# Shaping a minibinder against an oligogalacturonate lyase domain protein

The target is an oligogalacturonate lyase domain-containing protein from Enterobacterales, possibly a single domain of it. The site is a group of beta strands and their neighboring loops, approached by a helical minibinder of 84 residues.

Target sequence: MTGSATVHGVANSDCTKLVGIEIAKSDWTPLNDWQIFHDFFHKGPHCRLLRVDLQTGESRRDPRRENWLGHPIYRPFDDNTVAFCHEGPHDLVDARMWMVNEDGSNVRKVKEHAEGESCTHEFWVPNGSALVYVSYLKGEQGRTVYSFNPDTGENRRGNENAGLFAPDE

Starting binder: MKKSRKEVLKRVDKIVETADDEVIILIAEILFSELKMSVDEFLERYQERFKDNPELWELLLDFLIFNGHSEDDLKEVLEFMKRH

Predicted starting complex, target first:
């Protein structure tokens, strides 16, 4: 029986839990060639979140999805909220950024993409009050910073002061 | 982190004894990224868990390739596998 490949593992803020992405072995391929990477990117491999409790040693898998998943990130100080992504080209992904509860329930979009929109560079504000990300439209030069409040569901447009929304903290 | 390297490793060592293969690989990523453990150090520490488990070796190689680890890291794993 062939297992799955695991990628993109991260710990929560106090290192008591891990979350990562498990890719079905049947969908996995070496990504050592641009054409192979491109084909994988458009394929949408079947992935699921893999969760580990470091205190008990117990693990749990979320339901498998029909998307390449990536970048799971625990919300600071709220282990019941995990942000993650659906990866793929912008014309095949109607929402890249998602959230899910610790028990796998309440899977939800952070932002529904407008036509030609891409959302990238997501990170949690250190106190966990918002997920910050960058949005841009295909063919346009401008990039817009937004913050998503997971408690209200509101996306707010950031100001032009990059220091307030700098991803590097 | 708030915990010493020794304390984190003690907790992880216990989990590795019983965790399934995919959890082992998730732990490896955390050890490489958070504790800056080298691939060679990881293999030396946990080689008994890999013994007689070719699927786990394959998963580790898949992980290293997928995440763009160096050719030297891959060679270390392959050489370690020969010693089993």
């Amino acid at each position: 029986m062939t297992g799955s490949a695991t990628v993109h593992g991260v710990a929560n803020s106090d290192c008591t839990k891990l979350v990562g992405i498990e890719i079905a072995k049947s969908d996995w391929t070496p990504l050592n060639d641009w054409q192979i990477f491109h084909d994988f990117f458009h394929k949408g491999p079947h992935c699921r979140l893999l969760r580990v409790d470091l205190q008990t040693g117990e693990s749990r898998r979320d339901p498998r999805r029909e998307n390449w998943l990536g970048h799971p990130i625990y919300r600071p100080f709220d282990d019941n909220t995990v942000a993650f992504c659906h990866e793929g080209p912008h014309d095949l992904v109607d929402a890249r950024m998602w959230m899910v509860n610790e028990d796998g329930s309440n899977v939800r979009k952070v932002k529904e993409h407008a036509e030609g929109e891409s959302c990238t560079h997501e990170f949690w504000v250190p106190n966990g009050s918002a997920l910050v990300y960058v949005s841009y439209l295909k063919g346009e030069q401008g990039r817009t910073v937004y913050s998503f409040n997971p408690d209200t569901g509101e996306n707010r447009r950031g100001n032009e002061n990059a220091g307030l929304f700098a991803p590097d903290e | 982190m708030k915990k010493s390297r020794k304390e984190v490793l003690k907790r992880v060592d216990k989990i590795v004894e019983t965790a399934d293969d995919e959890v082992i690989i998730l732990i490896a990523e955390i050890l490489f990224s958070e504790l800056k453990m080298s691939v060679d150090e990881f293999l030396e520490r946990y080689q008994e868990r890999f013994k007689d488990n070719p699927e786990l070796w394959e998963l580790l190689l898949d992980f290293l390739i997928f995440n763009g680890h160096s050719e030297d890291d891959l060679k270390e794993v392959l050489e370690f596998m020969k010693r089993h």

All structures and binding outcomes here are computational estimates, and none has been measured. Each variant carries substitutions in the binder and is compared with the parent sequence, the best design so far, which changes only when a variant improves on it.

## The strand surface and the aromatic patch

What does tyrosine in place of Ile30, in helix 2, do? It is predicted to be harmless. Isoleucine rests on target Gly9, Val10 and Leu18, while the larger ring keeps Leu18 and trades the others for Ala11, apparently an even exchange.

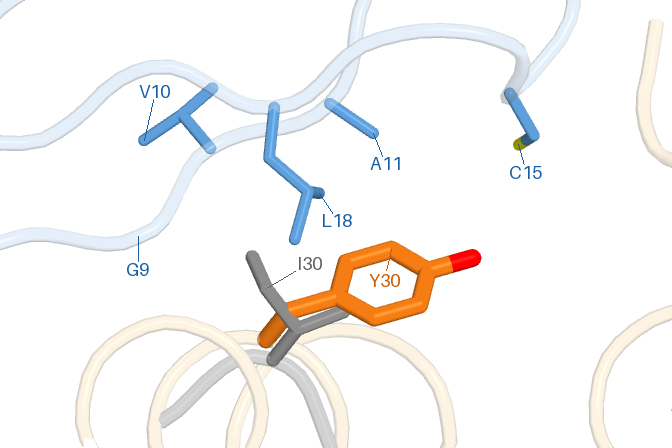
Tyrosine (orange) in place of Ile30 (gray), with target Gly9, Val10, Ala11 and Leu18 in blue. Only one of the repeated predictions is pictured each time, with dashes for its possible hydrogen bonds; the text follows the consensus of the predictions, so the two can differ.

How about alanine in place of Ile30, with threonine in place of loop residue Asp20? The predicted effect is negative. Alanine reaches only target Leu18, and the salt bridges from binder Asp20 and Glu22 to target Arg61 both disappear. Thinner packing, lost charge pairing or both could be responsible.

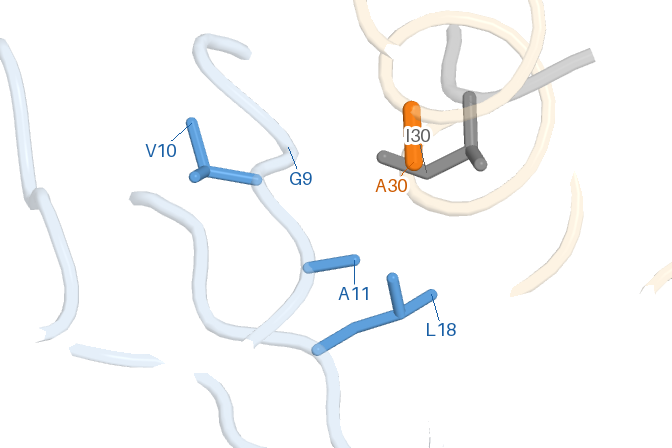
Alanine in place of Ile30, beside target Gly9, Val10 and Leu18.

What follows from leucine in place of Lys2, in the opening loop, and histidine in place of Phe66, in helix 4? Predicted affinity stays about level. Leu2 only brushes the target. Histidine gives up phenylalanine's contacts with target Val7 and Leu31 but hydrogen bonds to Trp28, which may compensate.

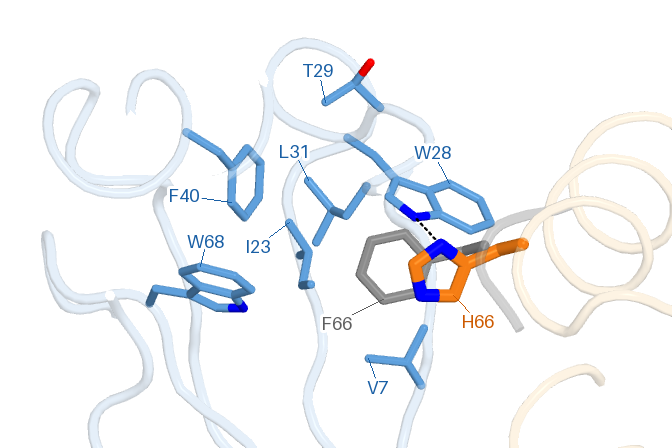
Histidine in place of Phe66, near target Val7, Trp28 and Leu31.

Does valine in place of Ile30 matter? It is expected to enhance affinity, and it enters the parent sequence. Though one carbon smaller, valine still covers target Gly9, Val10 and Leu18. Elsewhere, binder Lys3 meets target Cys15 and binder Arg11 bonds to the backbone of target Asp14, so the smaller branched side chain may let the binder settle differently.

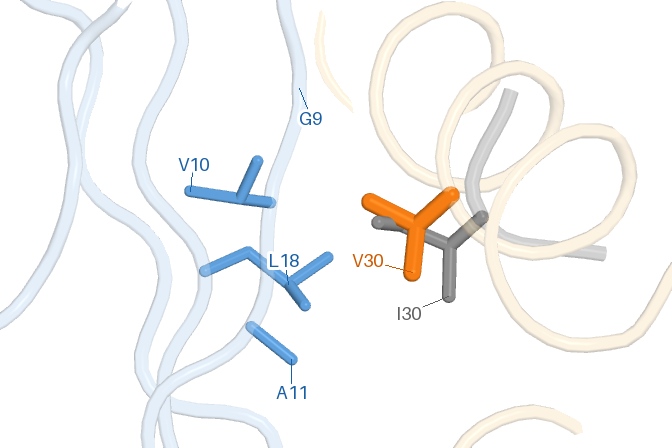
Valine in place of Ile30, with target Gly9, Val10 and Leu18.

How does tyrosine in place of Phe66 fare? It is computed to be neutral. The hydroxyl-bearing ring stays against target Val7, Trp28 and Thr29, and losing Ile23 and Leu31 has no evident cost.

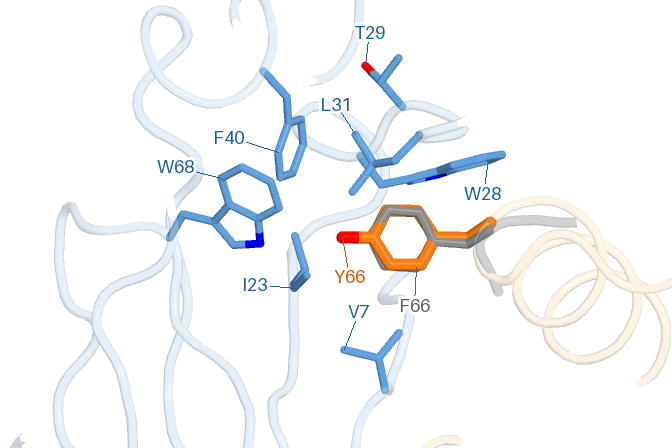
Tyrosine in place of Phe66, among target Val7, Trp28 and Thr29.

## The ends of helix 2 and the helix 4 flank

What happens with glutamine in place of Glu22, early in helix 2? The substitution is predicted to be harmless. Glutamate pairs with target Arg61 but also lies near the target's own Glu22. Glutamine removes both attraction and repulsion and hydrogen bonds to target Ser4 and Thr6, so the effects plausibly cancel.

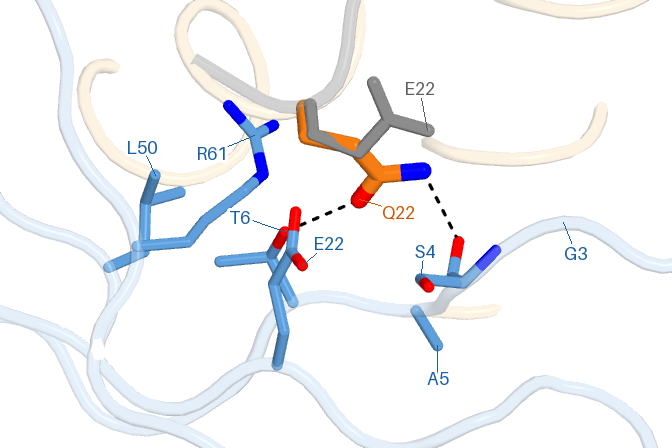
Glutamine in place of binder Glu22, with target Ser4, Thr6, Glu22 and Arg61.

And glutamine in place of Glu34, at that helix's other end? Expected affinity hardly moves. A hydrogen bond to the backbone of target Ala11 gives way to glancing contact, suggesting that this parent sequence can spare it.

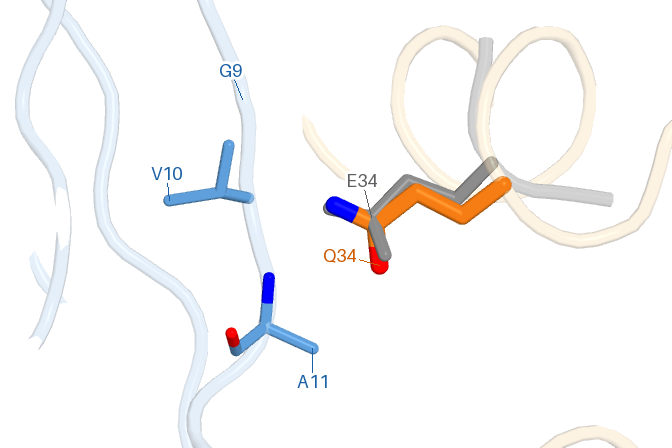
Glutamine in place of Glu34, near target Gly9, Val10 and Ala11.

What of tryptophan in place of Glu34 together with glutamate in place of Phe66? This variant is computed to be unfavorable. Tryptophan exchanges the bond to target Ala11 for contact with Cys15, and binder Arg11 loses its bonds to the target backbone. Glu66 hydrogen bonds to target Trp28 but abandons the surrounding, largely nonpolar patch, where a charge probably fits poorly. Either substitution could carry the cost.

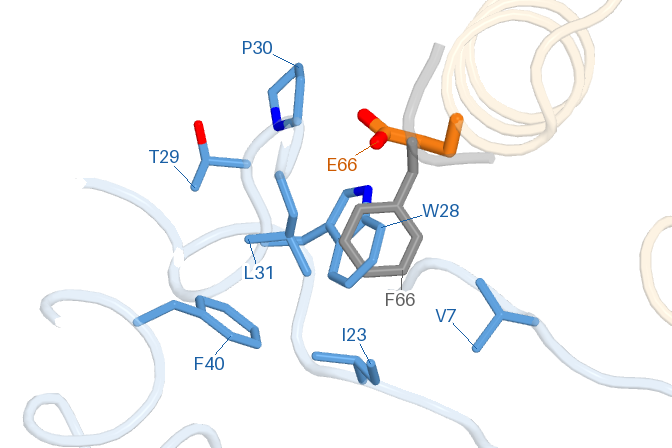
Glutamate in place of Phe66, with target Val7, Ile23, Trp28 and Leu31.

How do lysine in place of Glu22 and arginine in place of Glu55, in helix 4, behave? They are expected to reduce affinity. Lysine gains a salt bridge to target Glu22 but now confronts the like charge of target Arg61. Arg55 reaches the backbone of target Met1, where glutamate has no lasting partner. Repulsion from Arg61 is a plausible cause, though the two reversals are not separated.

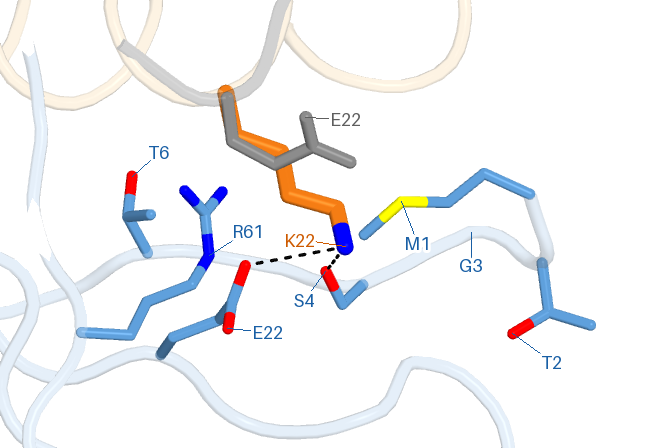
Lysine in place of binder Glu22, with target Ser4, Glu22 and Arg61.

Does leucine in place of Ile65, in helix 4, change anything? The predicted effect is negligible. Isoleucine grazes target Pro30 and leucine grazes target Trp28, so this position seems peripheral.

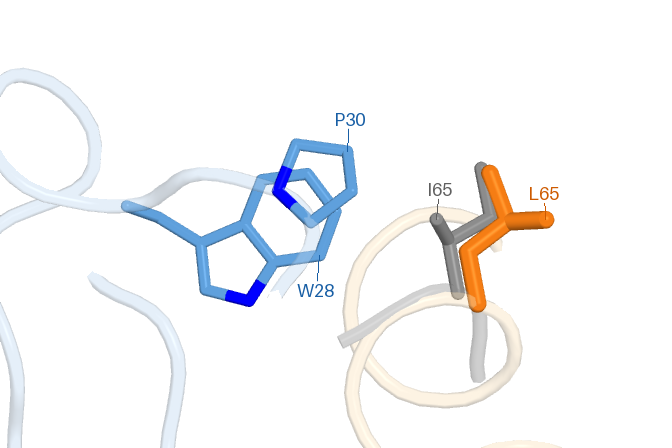
Leucine in place of Ile65, near target Trp28 and Pro30.

What comes of aspartate in place of Ser33, in helix 2, and phenylalanine in place of Glu58, in helix 4? The predicted effect is strongly negative. Glu58's salt bridge to target Lys25 vanishes, as does Ser33's faint contact with target Gly9, and neither replacement finds a steady partner. The broken bridge may matter, as may a new charge near the strands.

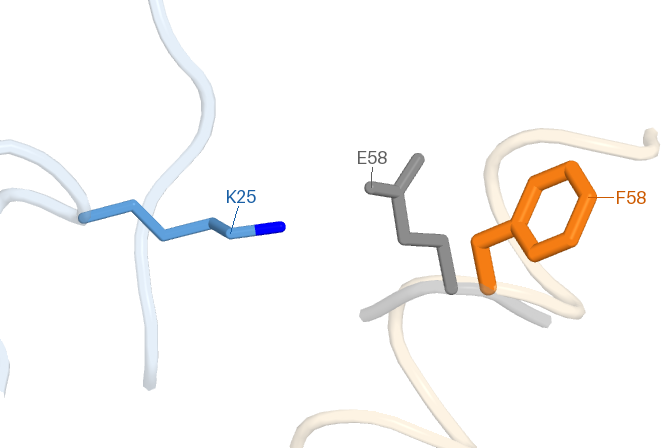
Phenylalanine in place of Glu58, with target Lys25.

## The target's flanking loops

What do leucine in place of Lys3, in the opening loop, and aspartate in place of Leu59, in helix 4, do? Together they are predicted to be helpful, and both join the parent sequence. Leu3 keeps lysine's contact with target Cys15, adds Thr16 and forms a backbone-to-backbone hydrogen bond with Asp14, although binder Arg11 loses its bonds to that loop. Whereas Leu59 only skims target Ser4, Asp59 forms a salt bridge with target Lys25. Either gain could explain the result.

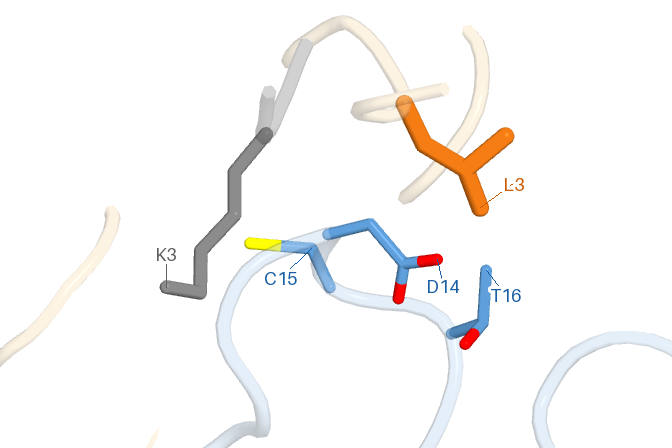
Leucine in place of Lys3 beside target Asp14, Cys15 and Thr16, with the old binder laid onto the new pose.

How does tyrosine in place of Phe66 fare in this new setting? Again it is predicted to be harmless. Both rings lie against target Trp28, with tyrosine touching target Val7 instead of Leu31.

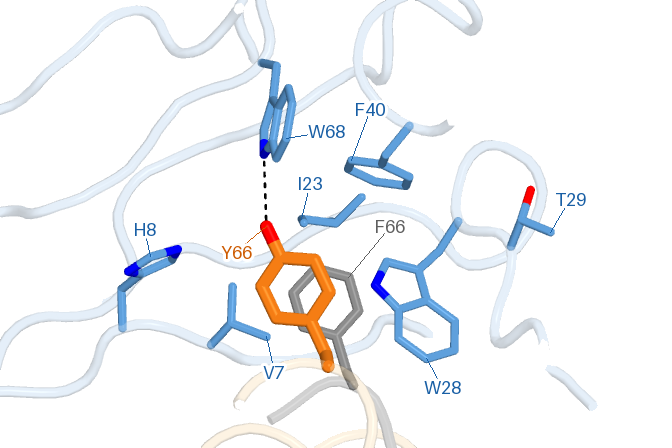
Tyrosine in place of Phe66, with target Val7, His8 and Trp28.

And if serine in place of Asp59 accompanies tyrosine in place of Phe66? Computed binding is essentially unchanged. Serine replaces the salt bridge to target Lys25 with a hydrogen bond, while tyrosine keeps target Trp28 and Leu31 and adds Val7. An uncharged polar group may therefore suffice at position 59.

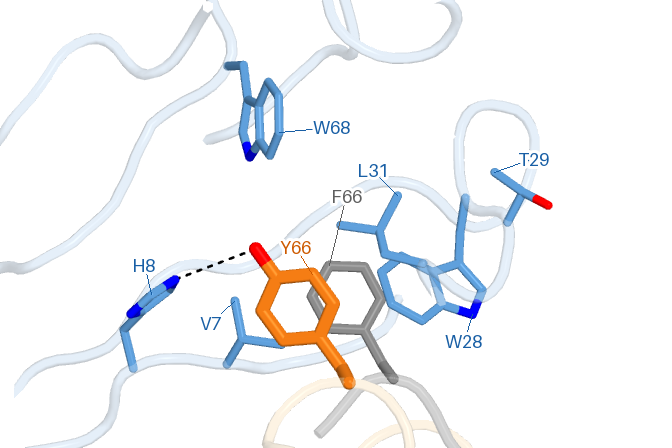
Tyrosine in place of Phe66, with target Val7, Trp28 and Leu31.

## The middle of helix 2 and the interface rim

What happens with isoleucine in place of Leu26 and proline in place of Val30, both in helix 2? The pair is computed to be highly unfavorable. In the parent sequence, these residues cover target Thr6, Gly9, Val10, Leu18, Val19 and Leu50. The variant cannot be placed reliably, so its contacts are unknown. Proline, lacking a backbone amide hydrogen, may disrupt the helix, and isoleucine's branching may fit poorly.

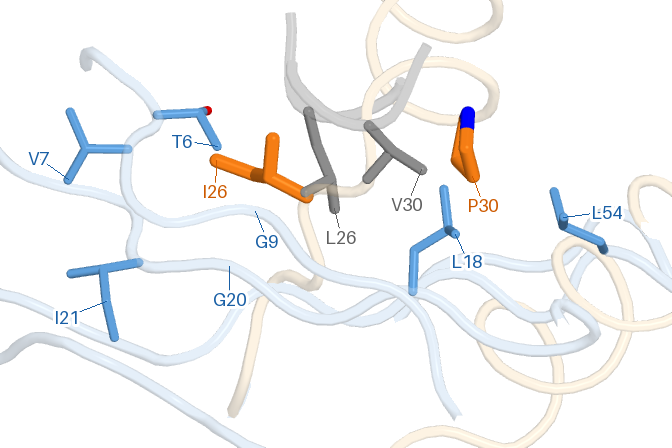
Isoleucine in place of Leu26 and proline in place of Val30, laid onto the earlier pose near target Thr6, Gly9 and Leu18.

What about leucine in place of Val8, in helix 1, with histidine in place of Ser33? This variant is predicted to be harmful. Position 8 still only brushes target Cys15 and Leu54, and histidine loses serine's slight touch on target Gly9. Those changes explain little, though binder Lys2 and Leu3 also lose contacts with target Asp14 and Thr16.

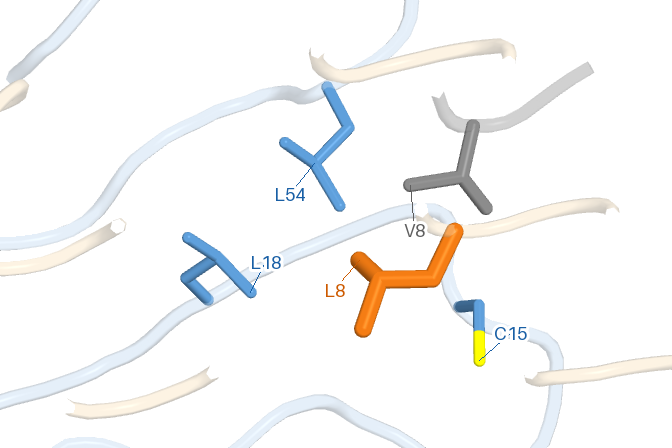
Leucine in place of Val8, near target Cys15, Leu18 and Leu54.

How does helix 2 respond to alanine in place of Glu29 and glutamine in place of Glu34? The combination is computed to be favorable and becomes the parent sequence. Alanine surrenders glutamate's hydrogen bonds to the backbone of target His8 and Gly9 but still rests on Gly9. Where Glu34 only grazes target Ala11, Gln34 bonds to its backbone and lies against Val10. Binder Phe63 and Asn67 also reach target Val7, perhaps because alanine leaves room. Gln34 alone is predicted to be neutral in an earlier parent sequence, which hints at a role for Ala29 without isolating it.

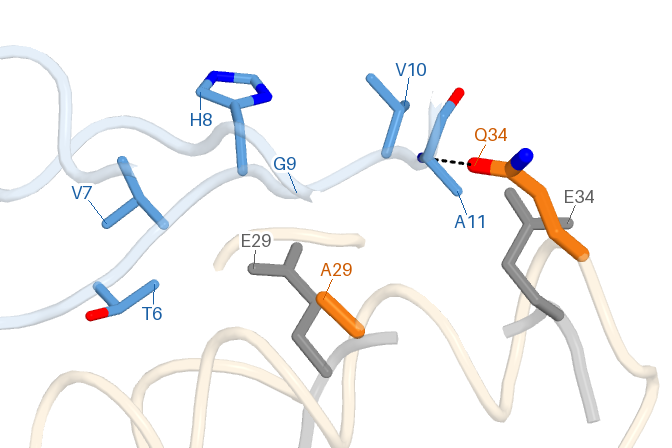
Alanine in place of Glu29 and glutamine in place of Glu34, along target Thr6 through Ala11.

Does aspartate in place of Glu55, in helix 4, make a difference? It is expected to leave affinity about the same. Glutamate only skirts target Lys25 and the shorter acid has no steady contact, so little seems at stake.

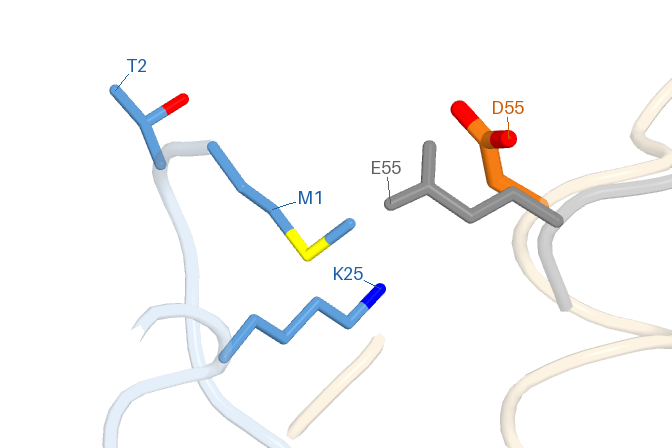
Aspartate in place of Glu55, with target Met1, Thr2 and Lys25.

## The whole interface

The best design carries Leu3, Ala29, Val30, Gln34 and Asp59. It is predicted to bind far better than the starting binder, with a confidently modelled interface.

Final binder: MKLSRKEVLKRVDKIVETADDEVIILIAAVLFSQLKMSVDEFLERYQERFKDNPELWEDLLDFLIFNGHSEDDLKEVLEFMKRH

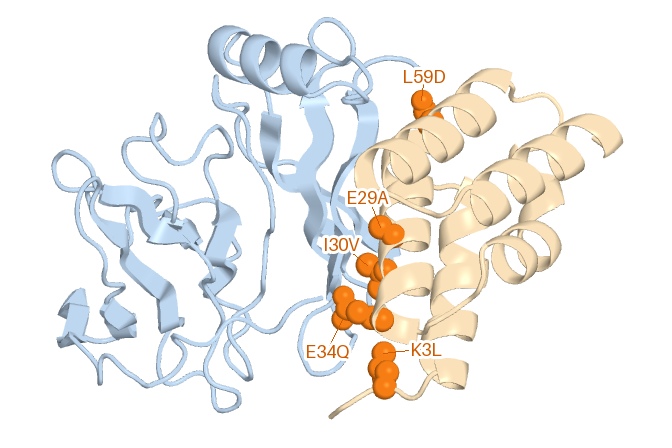
The final complex, with the target pale blue, the binder pale orange and side chains that differ from the start as orange spheres.

The predictions favor a compact nonpolar face on helix 2. Binder Val23, Ile25, Leu26, Ala29 and Val30 cover the strands around target Gly9, Leu18 and Leu50, with valine the best residue tried at position 30. Polar groups frame this face: binder Asp20 and Glu22 pair with target Arg61, though glutamine also serves at 22, and binder Gln34 meets the backbone of target Ala11.

On the flanks, they favor an aromatic ring at binder position 66 against target Trp28, acidic or hydrogen-bonding partners for target Lys25 at 58 and 59, and binder Leu3 along target Asp14 to Thr16. They argue against proline or alanine at 30, removing the acids at 20 or 58, lysine at 22, glutamate at 66, tryptophan at 34, and aspartate or histidine at 33, although each of these warnings comes from a variant with two substitutions.